Reading mutations in a minibinder for histidinol-phosphate transaminase

The target is histidinol-phosphate transaminase from Actinomycetota.

Target sequence: MEARVARIAEERGRVAAALRDLPVDSWPSDANFILFRPRDRAADEVWGALLTHSVLIRNCADWDGLRGCLRVTIGTAEENDRFLHALKESL

Starting binder sequence: SDEEIKDNITVLLFAGARALESSGQSKKLRRFRRDTSKLVGKVMKDPKYGKRMGKKLKKLAKKYDAATSRKDKDDVAMDFVELVFKEVEKIENN

Co-folded model of the target and the binder:
Amino acid sequence: MEARVARIAEERGRVAAALRDLPVDSWPSDANFILFRPRDRAADEVWGALLTHSVLIRNCADWDGLRGCLRVTIGTAEENDRFLHALKESL
Amino acid sequence: SDEEIKDNITVLLFAGARALESSGQSKKLRRFRRDTSKLVGKVMKDPKYGKRMGKKLKKLAKKYDAATSRKDKDDVAMDFVELVFKEVEKIENN
């Protein structure tokens, strides 16, 4: 349990750091996900592009208080790398 | 509903990308990726267009789910790819 929690927190930190280098706004989280908002493209468009790279994340763009936001669940390092590579292609 | 439309978009975008990748159609895949962003943006932003397109997407997703062979599934996926190209061409020509 502690090792799994520590791995999730470590990966969350790594993904958060990578997002800071991209044209997105993101918010700190203690959960197993990160909220982010693309600055240069509509969130719905980024979400669709990610799907064509076989990456599924949660589209929260039409939720009250979360307009323009997407939500990525923190997975394995390999899954997170696939997300980050696809996101760079989708922004 | 927006959730139903998102579910159908998810199925069909995965299917279209896979069909193009497995057939080695790199040029069409690049166009598909570019055009789907435009289509998805309009579907989610314009309620009247989204409602009309949502009906088309539901029919295609149902047909895709009903197909029993990989070839038949890929044929439906390619129908969706061509729908995306056609619709985006209309959007860009206004």
């Amino acid at each position: 349990m502690e090792a799994r929690v520590a791995r999730i927190a470590e990966e969350r930190g790594r993904v958060a750091a990578a997002l800071r280098d991209l044209p997105v706004d993101s918010w700190p989280s203690d959960a197993n996900f990160i909220l982010f908002r693309p600055r240069d493209r509509a969130a719905d468009e980024v979400w669709g592009a990610l799907l064509t790279h076989s990456v599924l994340i949660r589209n929260c763009a039409d939720w009250d208080g979360l307009r323009g936001c997407l939500r990525v669940t923190i997975g394995t390092a390999e899954e997170n790398d696939r997300f980050l590579h696809a996101l760079k292609e989708s922004l | 509903s927006d959730e139903e439309i998102k579910d159908n978009i998810t199925v069909l975008l995965f299917a279209g990308a896979r069909a193009l990748e497995s057939s080695g159609q790199s040029k069409k895949l690049r166009r598909f990726r570019r055009d789907t962003s435009k289509l998805v943006g309009k579907v989610m932003k314009d309620p009247k267009y989204g409602k009309r397109m949502g009906k088309k997407l539901k029919k295609l997703a149902k047909k895709y789910d009903a197909a029993t062979s990989r070839k038949d599934k890929d044929d439906v996926a390619m129908d969706f790819v061509e729908l995306v190209f056609k619709e985006v061409e209309k959007i860009e020509n206004n």

All structures and binding outcomes here are computed predictions, and none has been measured.

Q: Binder L13, in helix 1, rests against target G48 and L51. What is the expected effect of L13I on binding?

A: It is expected to enhance binding greatly. I13 touches target L51 and T52, while binder V40 picks up target G48. Branching nearer the backbone probably fits this helical surface better. L13I is kept. Each candidate builds on the best design so far, is compared with it, and replaces it only by improving on it.

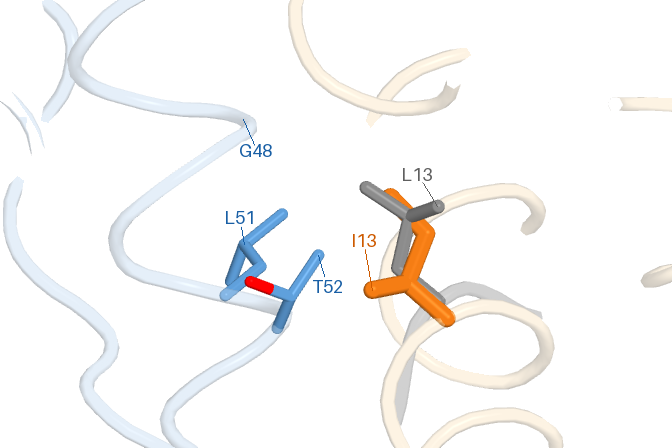
L13I beside target G48, L51 and T52, with the old side chain gray, the new one orange and target residues blue. These views use one predicted model apiece and draw its polar contacts as dashes; the text follows the consensus of the predictions, so the two can differ.

Q: Binder I5 has no steady target contact, while R33, in helix 2, lies against target T52 and H53 and hydrogen-bonds to the T52 backbone. Can I5L/R33E be regarded as beneficial?

A: No, it is predicted to be highly detrimental. No reliable binding arrangement emerges. Losing the arginine is a plausible cause, though this candidate cannot separate the mutations.

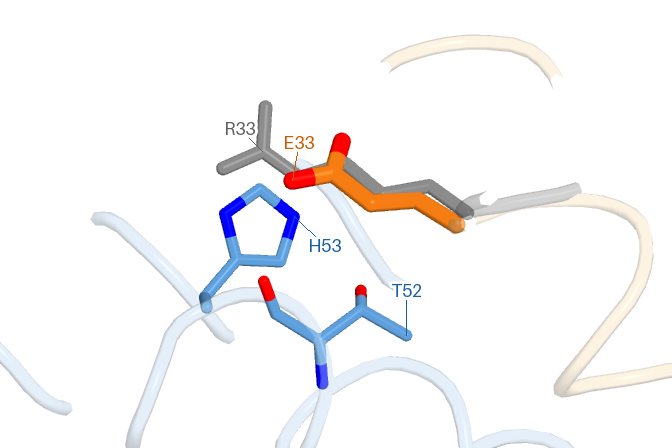
R33E near target T52 and H53, with the variant laid onto the earlier pose.

Q: In which direction does R33K, which keeps a positive charge beside target T52 and H53, push binding?

A: Sharply downward, in the prediction. The binder cannot be placed with confidence. Charge alone seems insufficient, and arginine's reach and hydrogen-bonding geometry probably matter.

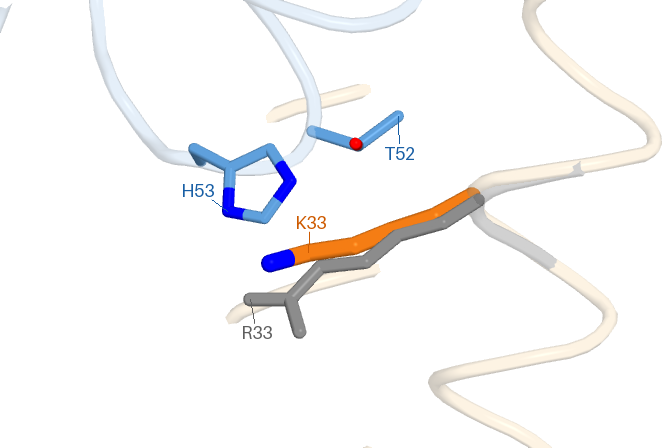
R33K near target T52 and H53, overlaid on the earlier pose.

Q: Binder S37, in helix 2, touches target A49 and hydrogen-bonds to target R41 and the E45 backbone. What should we expect from S37P?

A: Binding is expected to improve. P37 gives up the hydrogen bonds and nestles against target R41, E45 and A49. Proline often strains a helix, but here its compact ring may pack well enough to compensate. S37P is carried forward.

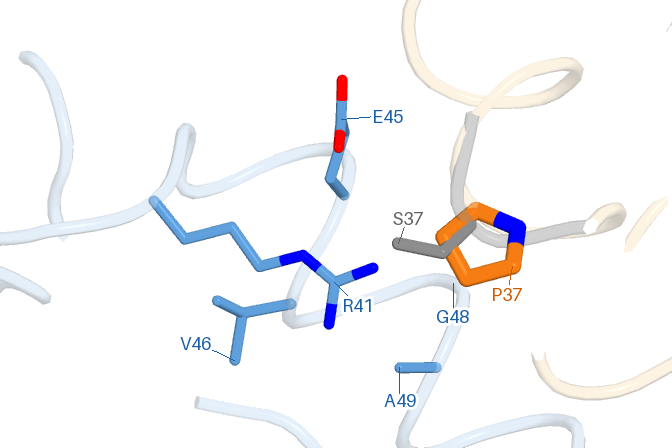
S37P with target R41, E45, V46, G48 and A49.

Q: Binder G41, in helix 2, only grazes target D44 and E45. Does G41R help engage the target?

A: No, it is predicted to do considerable harm. The binder sits differently, and the arginine finds no lasting partner. Despite the acidic neighbours, there may be too little room for a long side chain.

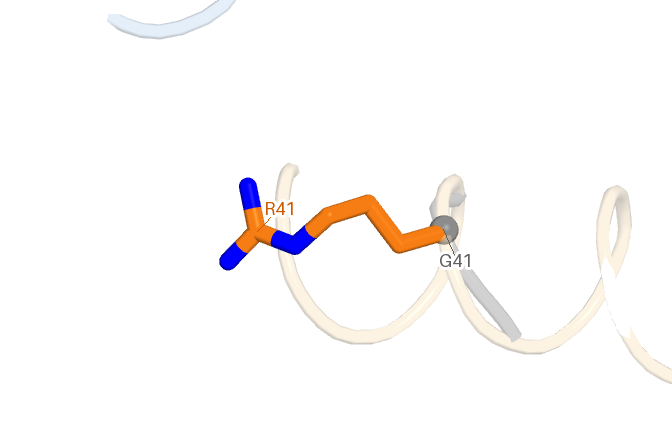
G41R, with the old binder laid onto the new pose.

Q: Binder F32 and T36, in helix 2, both lean on target T52. Which way does F32Y/T36V move binding?

A: Far downward, as modelled. The binder shifts, leaving Y32 just brushing target S54 and V36 just brushing target L51. Either mutation, or their combination, could have upset the packing.

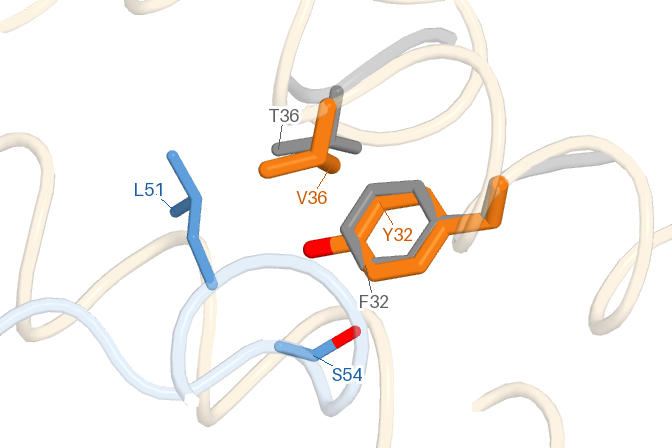
F32Y/T36V near target L51 and S54, with the old binder laid onto the new pose.

Q: What is the expected effect of T36V alone, at that same contact with target T52?

A: Essentially none is expected, so T36 stays. The similarly shaped valine touches target G48 and T52, suggesting that threonine's hydroxyl is dispensable. This points to F32Y, alone or in combination, as the previous candidate's problem.

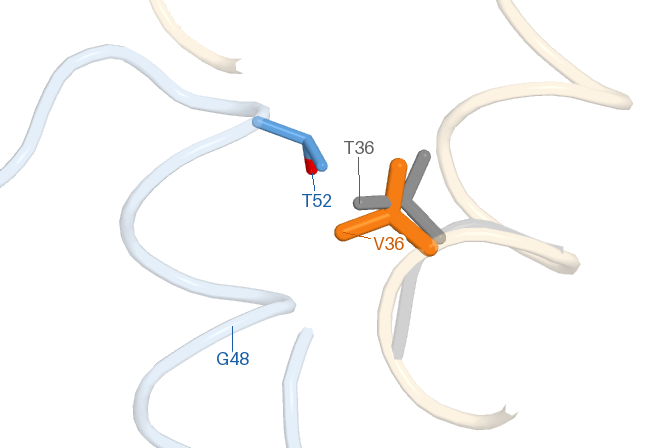
T36V with target G48 and T52.

Q: Binder T10, in helix 1, sits against target L51. Is T10Q beneficial?

A: No, predicted binding is much weaker. The binder takes another position, with Q10 against target L56. A longer polar side chain probably fits poorly where threonine met the nonpolar leucine.

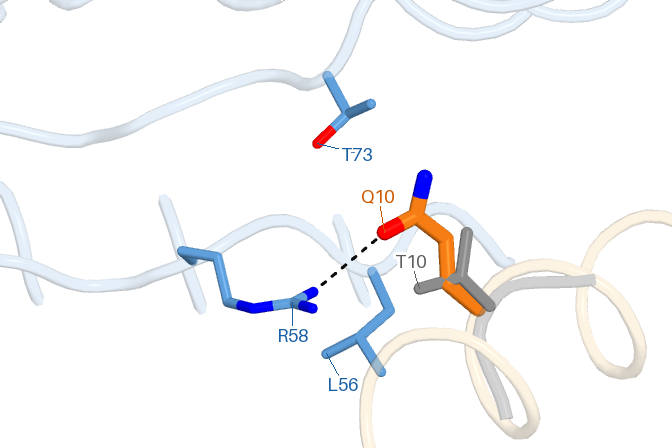
T10Q near target L56, R58 and T73, with the old binder laid onto the new pose.

Q: Binder P37 meets target R41, E45 and A49. In which direction does P37I push binding?

A: Steeply downward, by prediction. I37 keeps those partners, but binder K6 loses target N59 and binder F32 loses target T52. Extra bulk here may loosen the fit elsewhere.

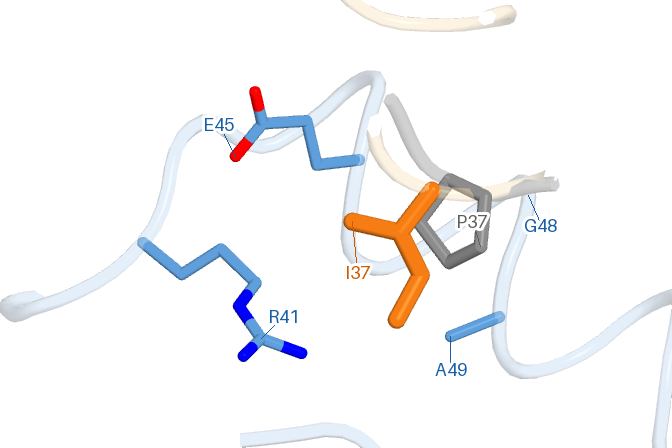
P37I with target R41, E45, G48 and A49.

Q: Binder A17, in helix 1, touches target T52. What effect should A17Q have?

A: It is expected to diminish binding. Q17 touches target T52 and H53 and hydrogen-bonds to the T52 and S54 backbones and the S54 side chain, yet binder F32 loses target T52. The new bonds may not repay the cost of crowding this spot and shedding water.

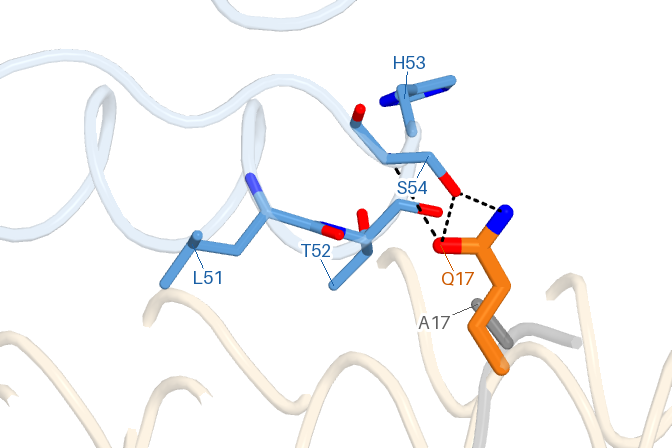
A17Q with target L51, T52, H53 and S54.

Q: Binder I13 lies against target L51 and T52. Can I13F be counted as helpful?

A: No, it is computed to be very harmful. F13 keeps both partners, but binder I9 loses target W47, and binder A17 and K6 lose target T52 and N59, respectively. The large ring may wedge helix 1 out of place, even though binder K6 gains a salt bridge to target D44.

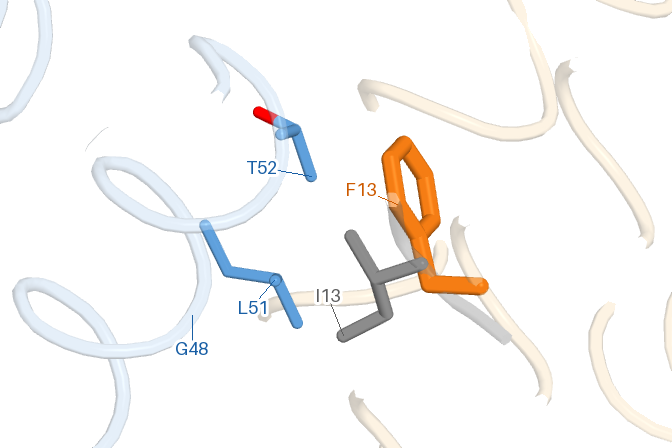
I13F with target G48, L51 and T52.

Q: Binder K6, in helix 1, runs along target W47 and N59 and forms a salt bridge with target D62. Where does K6F send binding?

A: Downward, in the model. The binder settles differently, with F6 against target L56, I57 and R58. Phenylalanine offers nonpolar surface but cannot replace the charge pair, which likely helps position the helix.

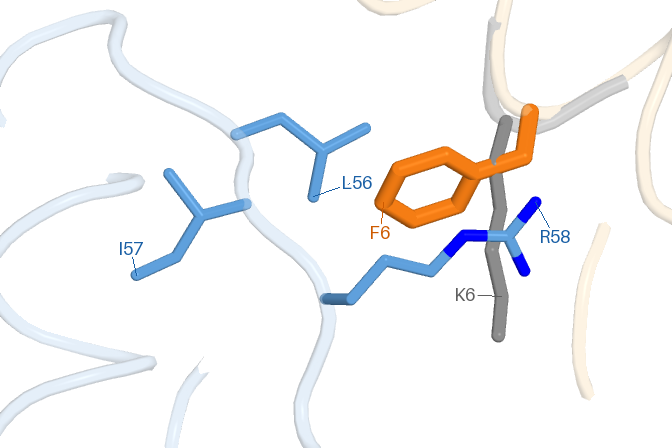
K6F near target L56, I57 and R58, with the old binder laid onto the new pose.

Q: What is expected of P37Y, at the binder's contact with target R41, E45 and A49?

A: A large loss of binding is expected. No convincing complex forms. Like isoleucine, tyrosine may be too big for a site that accommodates serine and proline.

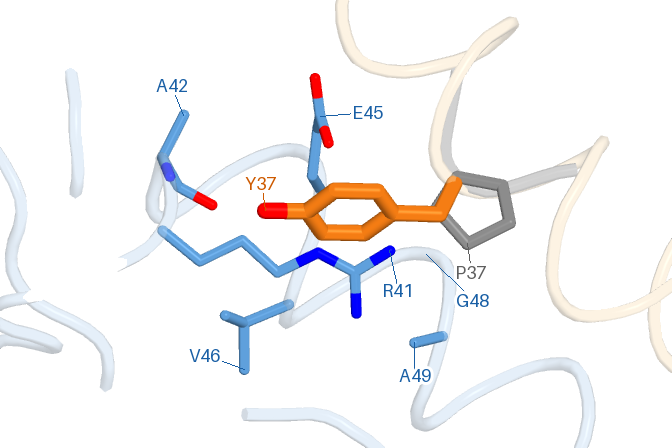
P37Y near target R41, A42, E45, V46, G48 and A49, overlaid on the earlier pose.

Q: Binder R33 supplies both packing and a hydrogen bond at target T52. Is R33I an advantage?

A: No, it is predicted to be a severe setback. The binder's placement becomes uncertain. Isoleucine's side chain is shorter and cannot hydrogen-bond, which again suggests a specific need for arginine.

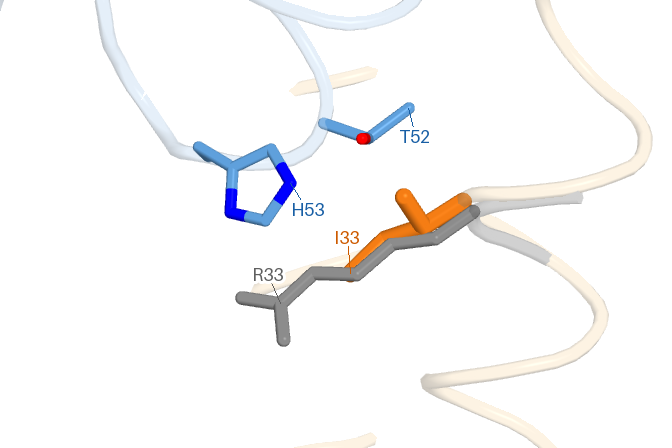
R33I near target T52 and H53, overlaid on the earlier pose.

Q: Binder M44, in helix 2, rests on target D44. Which way does M44H push binding?

A: Strongly downward, as computed. H44 keeps the contact and adds a hydrogen bond to it, but binder K6 loses target N59, and binder V40 trades target G48 for D44. Flexible methionine may accommodate the surrounding fit better than a rigid ring.

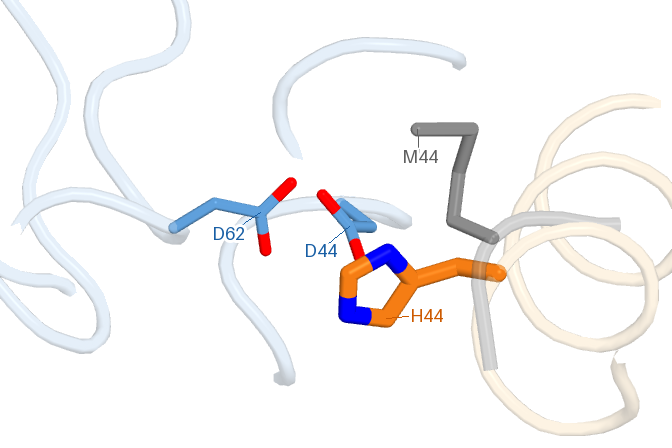
M44H with target D44 and D62.

Q: In helix 1, binder D2 sits near the like charge of target D62, and binder F14 covers target L51, S54, V55 and L56. What is the expected effect of D2N/F14M?

A: It is expected to enhance binding. N2 hydrogen-bonds to target D62, and M14 retains target L51, S54 and L56. Binder E3 gains a hydrogen bond to target W63, although it also nears D62. Relief of repulsion at position 2 may help, but neither mutation is tested alone. Both are carried forward.

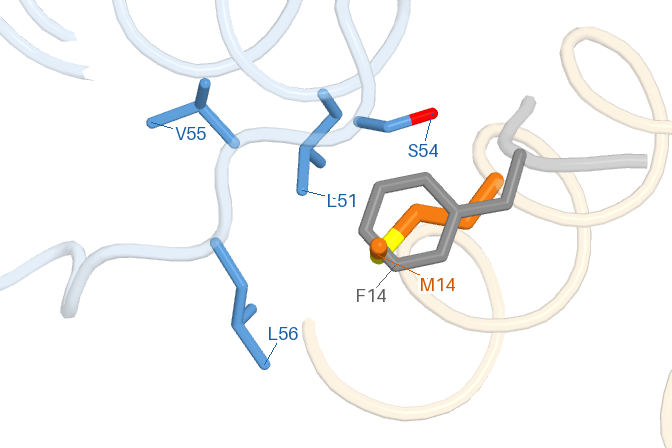
F14M with target L51, S54, V55 and L56.

Q: Binder M14 now spans target L51, S54 and L56. Is M14R beneficial?

A: No, it is predicted to make little difference, and M14 stays. R14 touches only target L51, suggesting that this position's contacts with the adjoining loop are not essential.

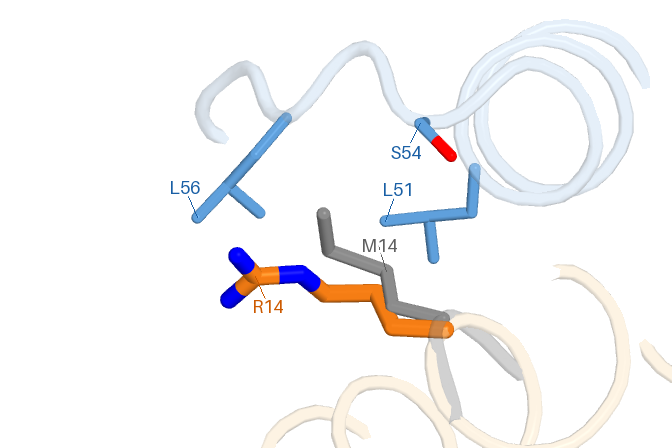
M14R with target L51, S54 and L56.

Q: Binder K6 engages target W47, N59 and D62, while binder I13 meets target L51 and T52. In which direction does K6L/I13H push binding?

A: Far downward, according to the prediction. No dependable pose is found. The pair removes a salt bridge and puts a polar ring at a nonpolar contact, and either could be responsible.

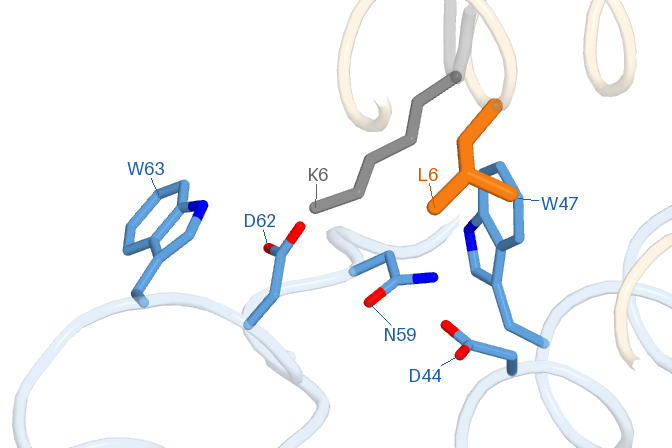
K6L near target D44, W47, N59, D62 and W63, overlaid on the earlier pose.

The best design overall carries D2N/L13I/F14M/S37P and is predicted to bind far better than the start.

Final binder sequence: SNEEIKDNITVLIMAGARALESSGQSKKLRRFRRDTPKLVGKVMKDPKYGKRMGKKLKKLAKKYDAATSRKDKDDVAMDFVELVFKEVEKIENN

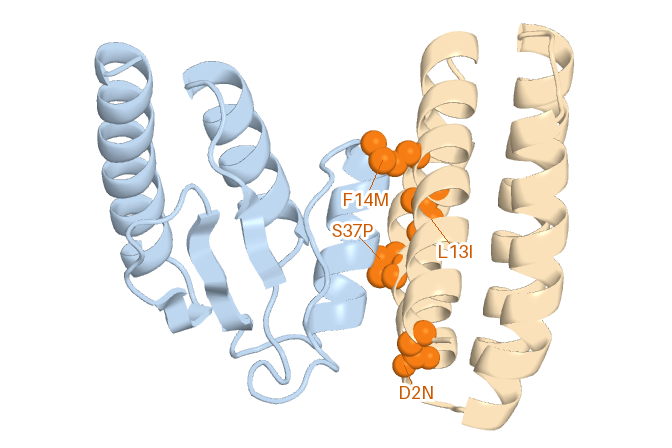
The final complex, with the target pale blue, the binder pale orange and side chains that differ from the start as orange spheres.

The predictions favor two binder helices fitted closely against the target's helical stretch from D44 to H53. On helix 1, binder I9, T10, I13 and A17 cover target W47, L51 and T52, with isoleucine preferred at 13 and small side chains at 10 and 17. Near the target's D62 loop, they favor lysine at binder position 6 and, at least alongside M14, neutral asparagine at 2. Position 14 accepts methionine or arginine.

On helix 2, they favor arginine at 33 to reach the target T52 backbone, compact proline at 37, glycine at 41, methionine at 44 and probably phenylalanine at 32, while 36 takes threonine or valine. They argue against added bulk at binder positions 10, 13, 17, 37 and 41, and against gaining a hydrogen bond at the expense of the surrounding packing.